# Side-chain replacements in a minibinder for Rhodococcus acyl carrier protein

The binder covered a largely helical surface of acyl carrier protein from Rhodococcus, where a hydrophobic patch was bordered by polar and charged side chains. None of these binders was made or assayed, and all structures and outcomes are computed predictions.

Target sequence: MQTLNAQDVVRVRTVLEKFGKLPVPVESIDEAADLYDSGLTSHASVNVMIALEDEFDVEFPDTMLQKSTFGSINAIAAAIAQLTD

Starting minibinder, 77 residues: SNNAVALPGETPEETRQRMAVRRMRALATFLYEDYQEAGGSVQAQIDHVVSTWEEYKRRGIDTPSEEKMRSLIREAQ

In silico complex, binder last:
Amino acid sequence: MQTLNAQDVVRVRTVLEKFGKLPVPVESIDEAADLYDSGLTSHASVNVMIALEDEFDVEFPDTMLQKSTFGSINAIAAAIAQLTD
Amino acid sequence: SNNAVALPGETPEETRQRMAVRRMRALATFLYEDYQEAGGSVQAQIDHVVSTWEEYKRRGIDTPSEEKMRSLIREAQ
């Protein structure tokens, strides 16, 4: 299990707050919680994907273009860690 | 390797068009997965994506034609 960089988690939460259109504060969402259960829609997740690419200066490969990649704060952080490793 | 945000020799307009297509492919894929989880047919998937696409057009998001959108849905399968 990858250990999350605290600063990277803050950056992920900021993107989710700005672009996720979530009905609850992102601060209240546990890092392992299912974001779609928390109210993330498919079109919001695409906007979050784009914003994450800009924030972290990465491009998600086609193999990561699936809903599960953005299913939780932990999943997002792990995907970004793979792209920056 | 899918790291080409700007391909060699690509104009800014070409880059913007390619990234717009990439965004719409992701949308079609995610909406297809939603509808597959609900057990929908291909036609129902197309109808669902078109409905969401019209919301995007209303928001001023640059979207491809309906025919291109149907093609992206088929690719996502």

Binder helix 1 supplied most of the starting interface, with Ala26, Leu27 and Phe30 lying between salt bridges from Arg22 and Asp34. Helix 2 reached target His43 through Thr52. Each round modified the working design, the best so far, and was compared with it.

## Target His43 and the hydrophobic patch

In round 1, H48E gave a large predicted gain and was carried forward. Binder His48, on helix 2, had no stable target contact, whereas Glu48 hydrogen-bonded to target His43. A carboxylate probably made a good partner for the imidazole ring.

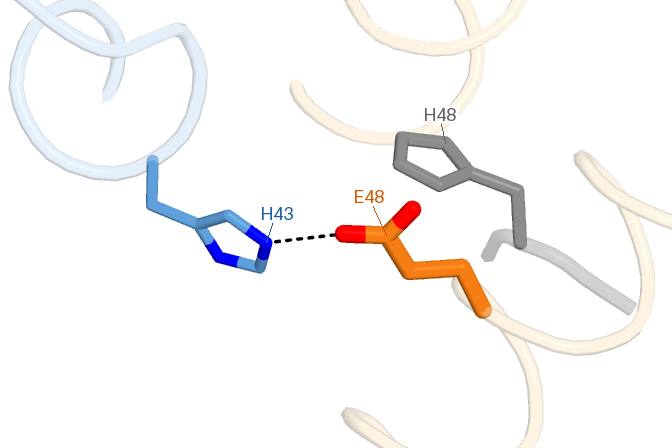
H48E beside target His43, with the old side chain gray, the new one orange and the target blue. In every panel, a dashed line is a polar contact in that particular model; only those that persist from model to model count as bonds in the text.

Round 2 tested R23H+L27P+E37R, which was far inferior by the score. Binder Leu27 had rested against target His43 and Val46, while Arg23 and Glu37 made only glancing contacts. The variant could not be placed reliably. Proline may have disrupted helix 1, although its effect was not isolated.

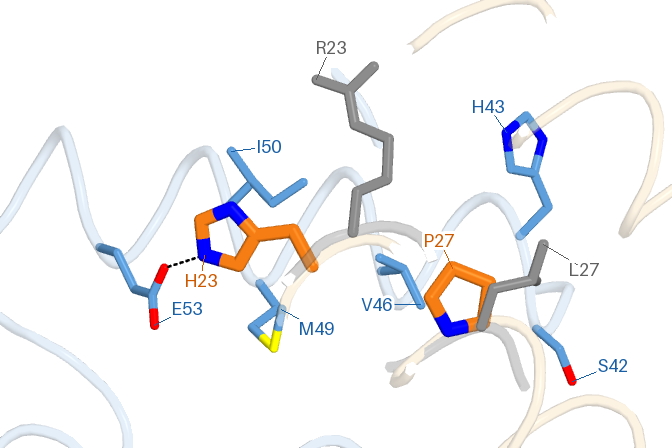
R23H and L27P near target His43, Val46 and Ile50.

F30V, in round 3, brought a large predicted loss. Binder Phe30 had nestled among target Ser45, Val46, Leu65, Gln66, Lys67 and Phe70. Valine reached only Ser42 and Lys67, and was presumably too small to fill the site.

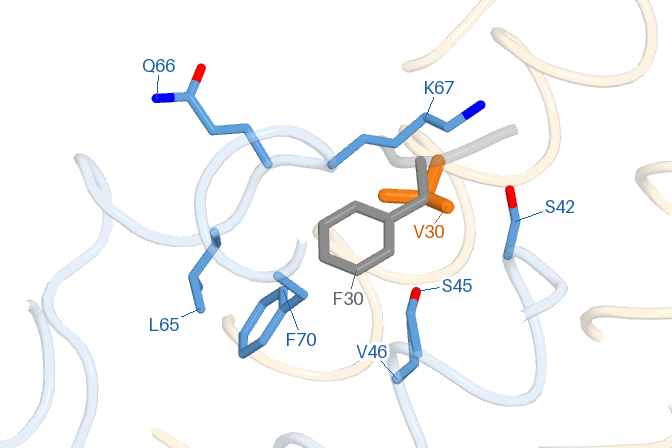
F30V among target Val46, Leu65, Lys67 and Phe70.

Round 4 combined N3R+R22M+D34L, for a large predicted loss. Binder Met22 gave up salt bridges to target Glu53 and Glu59, and Arg3 lost a faint loop contact. Binder Leu34 lay against target Tyr36, Ser42 and Lys67, without aspartate's hydrogen bond to Ser42 or salt bridge to Lys67. Lost charge pairing may have contributed, but the binder also sat differently.

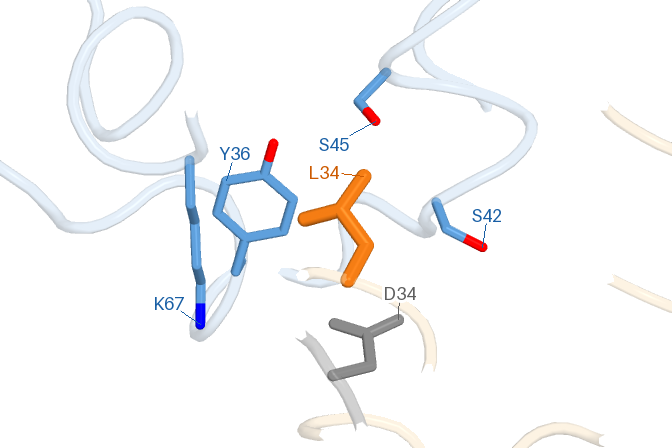
D34L with target Tyr36, Ser42 and Lys67.

With L27Q, round 5 was far inferior by the score. Binder Gln27 kept leucine's packing against target His43 and Val46 and added a hydrogen bond to His43. That bond apparently did not repay the cost of putting an amide against a nonpolar surface.

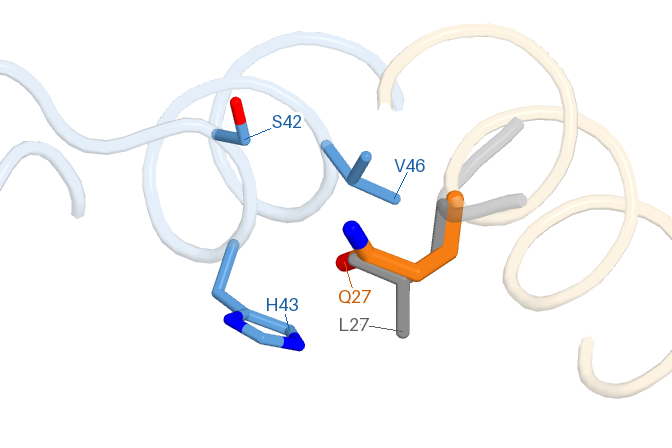
L27Q beside target Ser42, His43 and Val46.

Round 6 introduced E48L and showed a predicted loss. The hydrogen bond from binder Glu48 to target His43 disappeared, and leucine found no lasting contact in exchange. The working design kept glutamate.

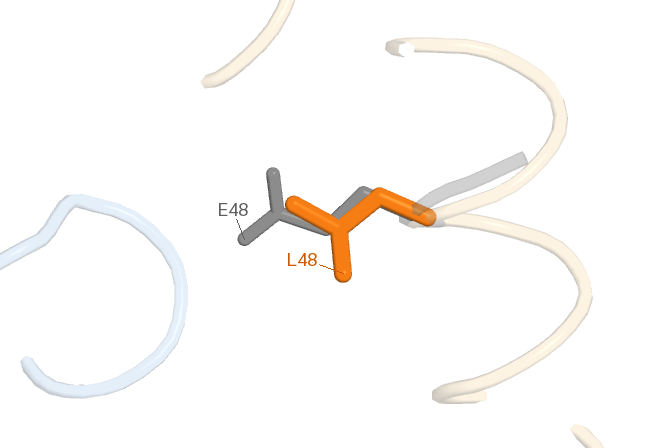
E48L, with the old binder overlaid on the new pose.

## The Lys67 edge and the middle of helix 1

N2K+E33T+E37Q was inferior by the score in round 7. Binder Glu33 had packed against target Gln66 and Lys67 and hydrogen-bonded to the Lys67 backbone; the shorter threonine kept only the Lys67 packing. Binder Gln37 lost a light contact with that lysine, and Lys2 remained marginal. No single replacement could be blamed.

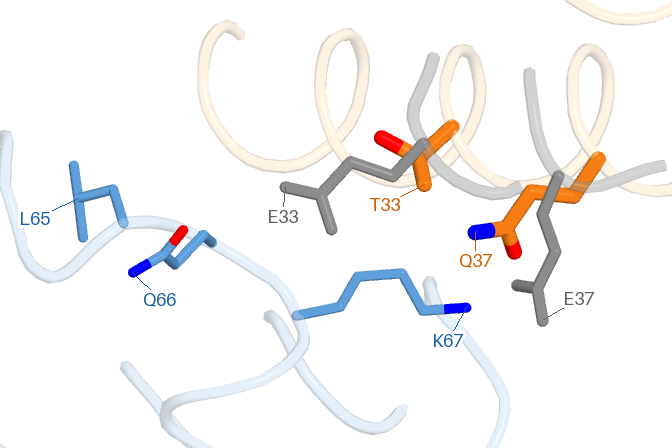
E33T and E37Q near target Leu65, Gln66 and Lys67.

In round 8, R22Y+A26Q+F30W produced a large predicted loss, and no dependable bound arrangement emerged. The replacements removed the charge of binder Arg22 and enlarged both Phe30 and Ala26, which had sat against target Val46 and Met49. Crowding and lost salt bridges were both plausible causes.

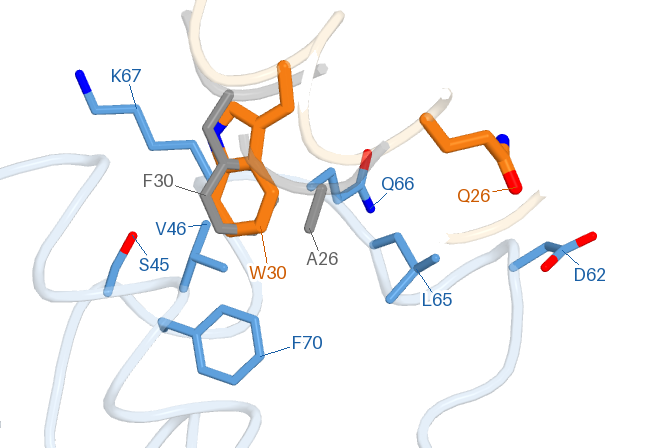
F30W and A26Q with target Val46, Leu65 and Phe70.

L31I led to a predicted loss in round 9. Binder Leu31 had grazed target Ser42 and His43, and isoleucine grazed only Ser42. Elsewhere, binder Arg22 and Ala26 stopped packing against target Glu59 and Val46, respectively, and Glu48 lost its hydrogen bond. Branching nearer the backbone may have disturbed the seating of the helix.

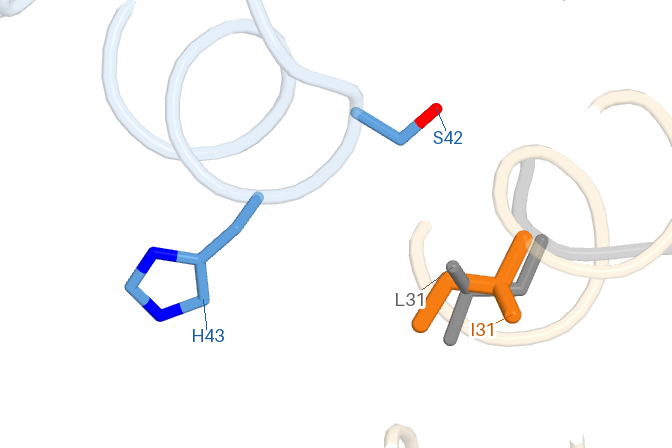
L31I beside target Ser42 and His43.

Round 10, A26G+L31I+E48L, was far inferior by the score. The binder shifted, bringing Ile31 onto target Val46 and Leu48 onto target His43 and Val46. Binder Gly26 lacked alanine's packing against target Val46 and Met49. The new hydrophobic contacts evidently did not make up for what the combination removed.

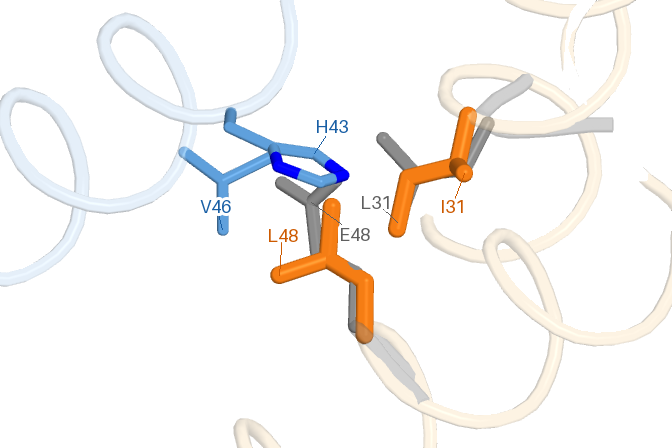
E48L and L31I near target His43 and Val46, with the old binder overlaid on the new pose.

A26V+L27M+F30L gave a large predicted loss in round 11. Binder Val26 additionally reached target Leu65 and Met27 kept leucine's partners, but Leu30 met only target Val46 and Gln66. This recalled F30V and suggested a need for the aromatic ring, though the replacements were not separated.

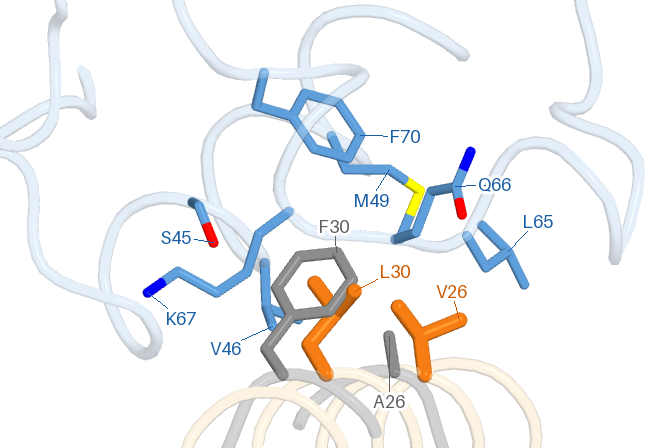
F30L and A26V among target Val46, Met49, Leu65 and Phe70.

In round 12, R23I was inferior by the score. Binder Arg23 had only skimmed target Val46 and Ile50. Isoleucine settled against Ile50, as did binder Tyr56 and Arg59, and Tyr56 hydrogen-bonded to target Asn47. These added contacts did not explain the result.

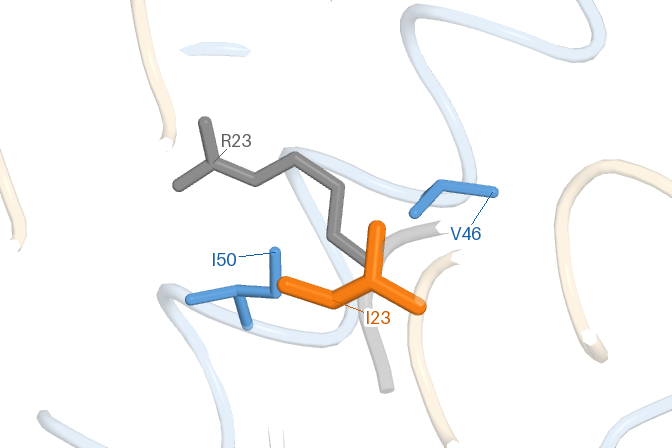
R23I beside target Val46 and Ile50.

Round 13 tested L27Y and returned a large predicted loss. Tyrosine still lay against target His43 and Val46, but binder Ala26 lost its packing with Val46 and Glu48 its hydrogen bond, while other contacts formed. The bulky ring probably displaced its neighbors.

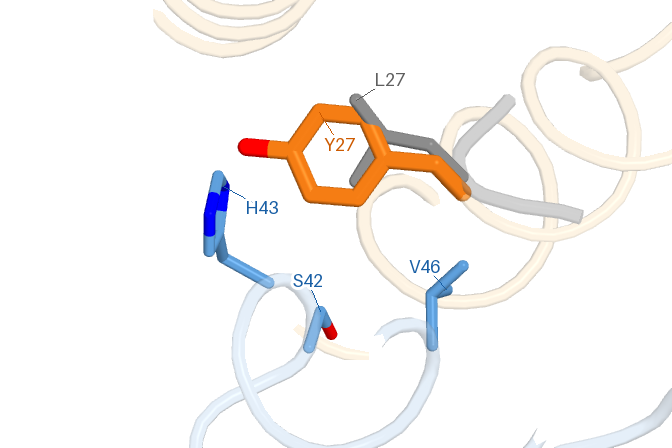
L27Y with target Ser42, His43 and Val46.

S1R+A26Y+E33Y proved far inferior by the score in round 14. Binder Tyr26 left target Val46 and spread across Met49, Ile50, Glu53 and Leu65, hydrogen-bonding to Glu53. Binder positions 1 and 33 lost their hydrogen bonds to target Asp57 and Lys67, respectively. Either the added bulk or the lost bonds could have been responsible.

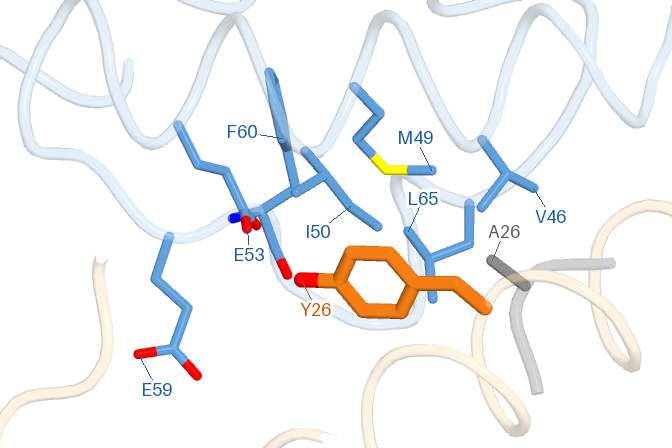
A26Y among target Met49, Ile50, Glu53 and Leu65.

## The interface periphery and the His43 side

Round 15 introduced T15Q+Q45Y+R59S, which was superior by the score and became the working design. None of these helical binder positions contacted the target consistently, before or after. Around target His43, binder Leu31 gained packing and Thr52 a hydrogen bond, while Glu48 lost its hydrogen bond. The benefit may have been indirect and could not be assigned to one replacement.

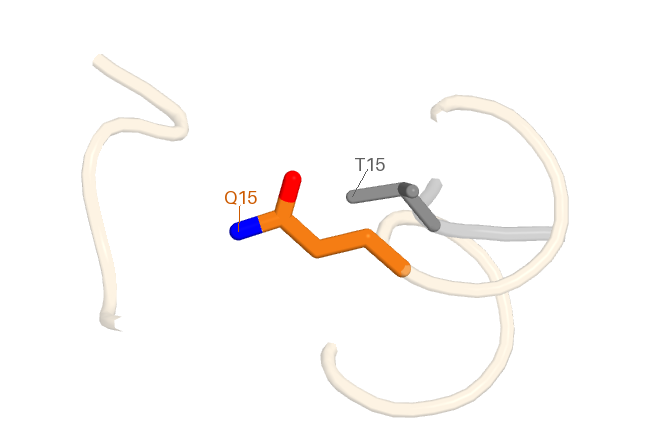
T15Q, with no target residue near enough to be drawn.

L27R caused a large predicted loss in round 16. Binder Leu27 had fitted against target His43 and Val46, whereas the arginine variant had no reliable placement. Together with the glutamine and tyrosine results, this suggested a site suited to a nonpolar side chain of moderate size.

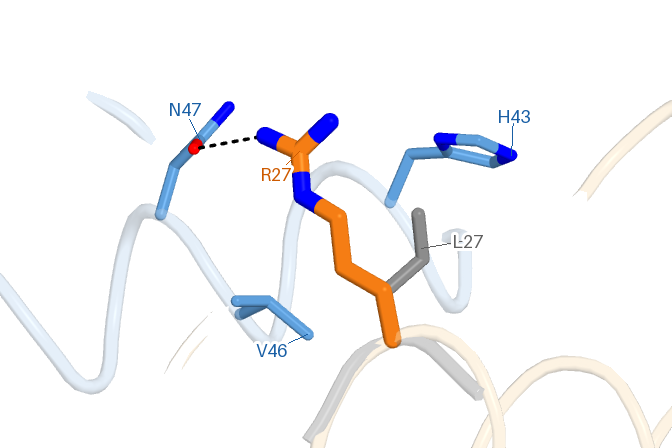
L27R near target His43, Val46 and Asn47.

In round 17, M19G yielded a predicted gain and was retained. Binder Met19, on helix 1, had only brushed target Glu53, and glycine made no persistent contact. The contacts offered no clear reason for the improvement.

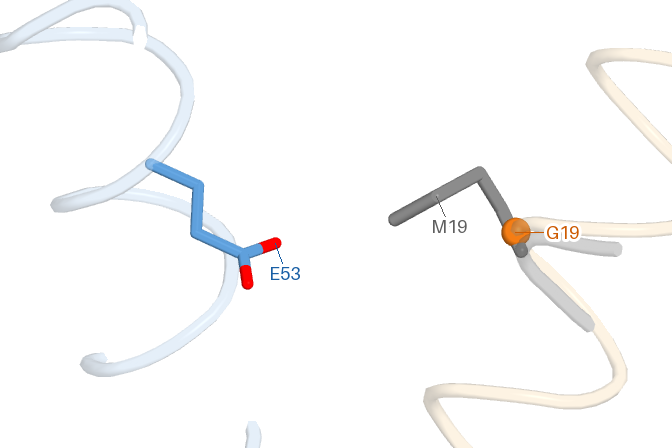
M19G near target Glu53.

A4L was inferior by the score in round 18. This binder loop position traded a faint contact with target Asp57 for one with Glu53. These acidic residues presumably offered little to a larger hydrophobic side chain.

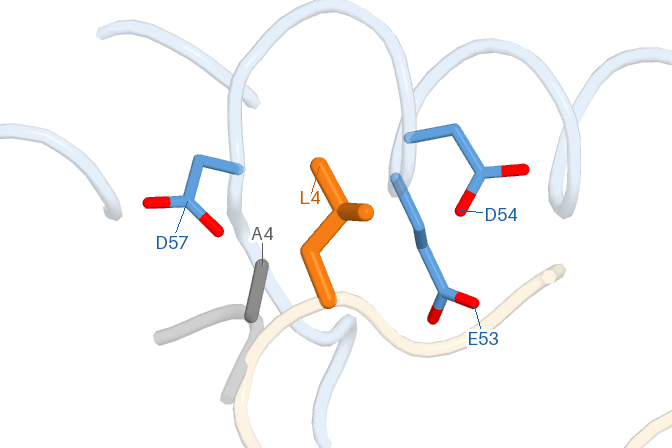
A4L near target Glu53, Asp54 and Asp57, with the old binder overlaid on the new pose.

Round 19 tested E48V, with a predicted loss. Binder Glu48 had by then been packing against target His43, which valine scarcely reached. Added packing between binder Asp34 and target Lys67 did not compensate. Glutamate's length and charge may have suited this position even without the hydrogen bond.

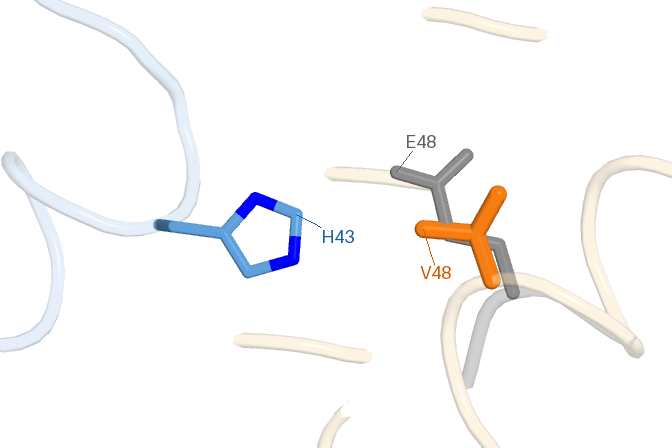
E48V beside target His43.

## The whole interface

The best design overall came from round 17 and carried T15Q+M19G+Q45Y+H48E+R59S. It was far superior to the start by the score, and its interface was predicted with confidence.

Final sequence: SNNAVALPGETPEEQRQRGAVRRMRALATFLYEDYQEAGGSVQAYIDEVVSTWEEYKRSGIDTPSEEKMRSLIREAQ

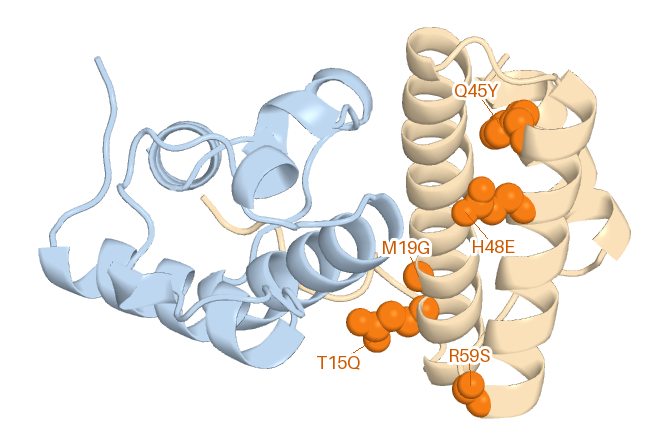
The final complex, with the target pale blue, the binder pale orange and side chains differing from the start as orange spheres.

The predictions favored a closely fitted nonpolar center on binder helix 1: phenylalanine at 30 reaching target Leu65 and Phe70, leucine at 27 against target His43 and Val46, and leucine nearby at 31. Alanine appeared to suit position 26, against target Val46 and Met49, although it was replaced only in combinations.

Around this center, they favored polar partners, most clearly binder Glu48 beside target His43, which Thr52 also hydrogen-bonded. In the best design, binder Arg18 and Arg22 paired with target Glu59 and Glu53, Arg23 hydrogen-bonded to target Asn47, and Glu33 and Asp34 engaged target Lys67. The predictions weighed against shrinking binder Phe30, placing polar or bulky residues at 27, putting hydrophobic residues at 23 or 48, and combinations that removed the flanking salt bridges and hydrogen bonds.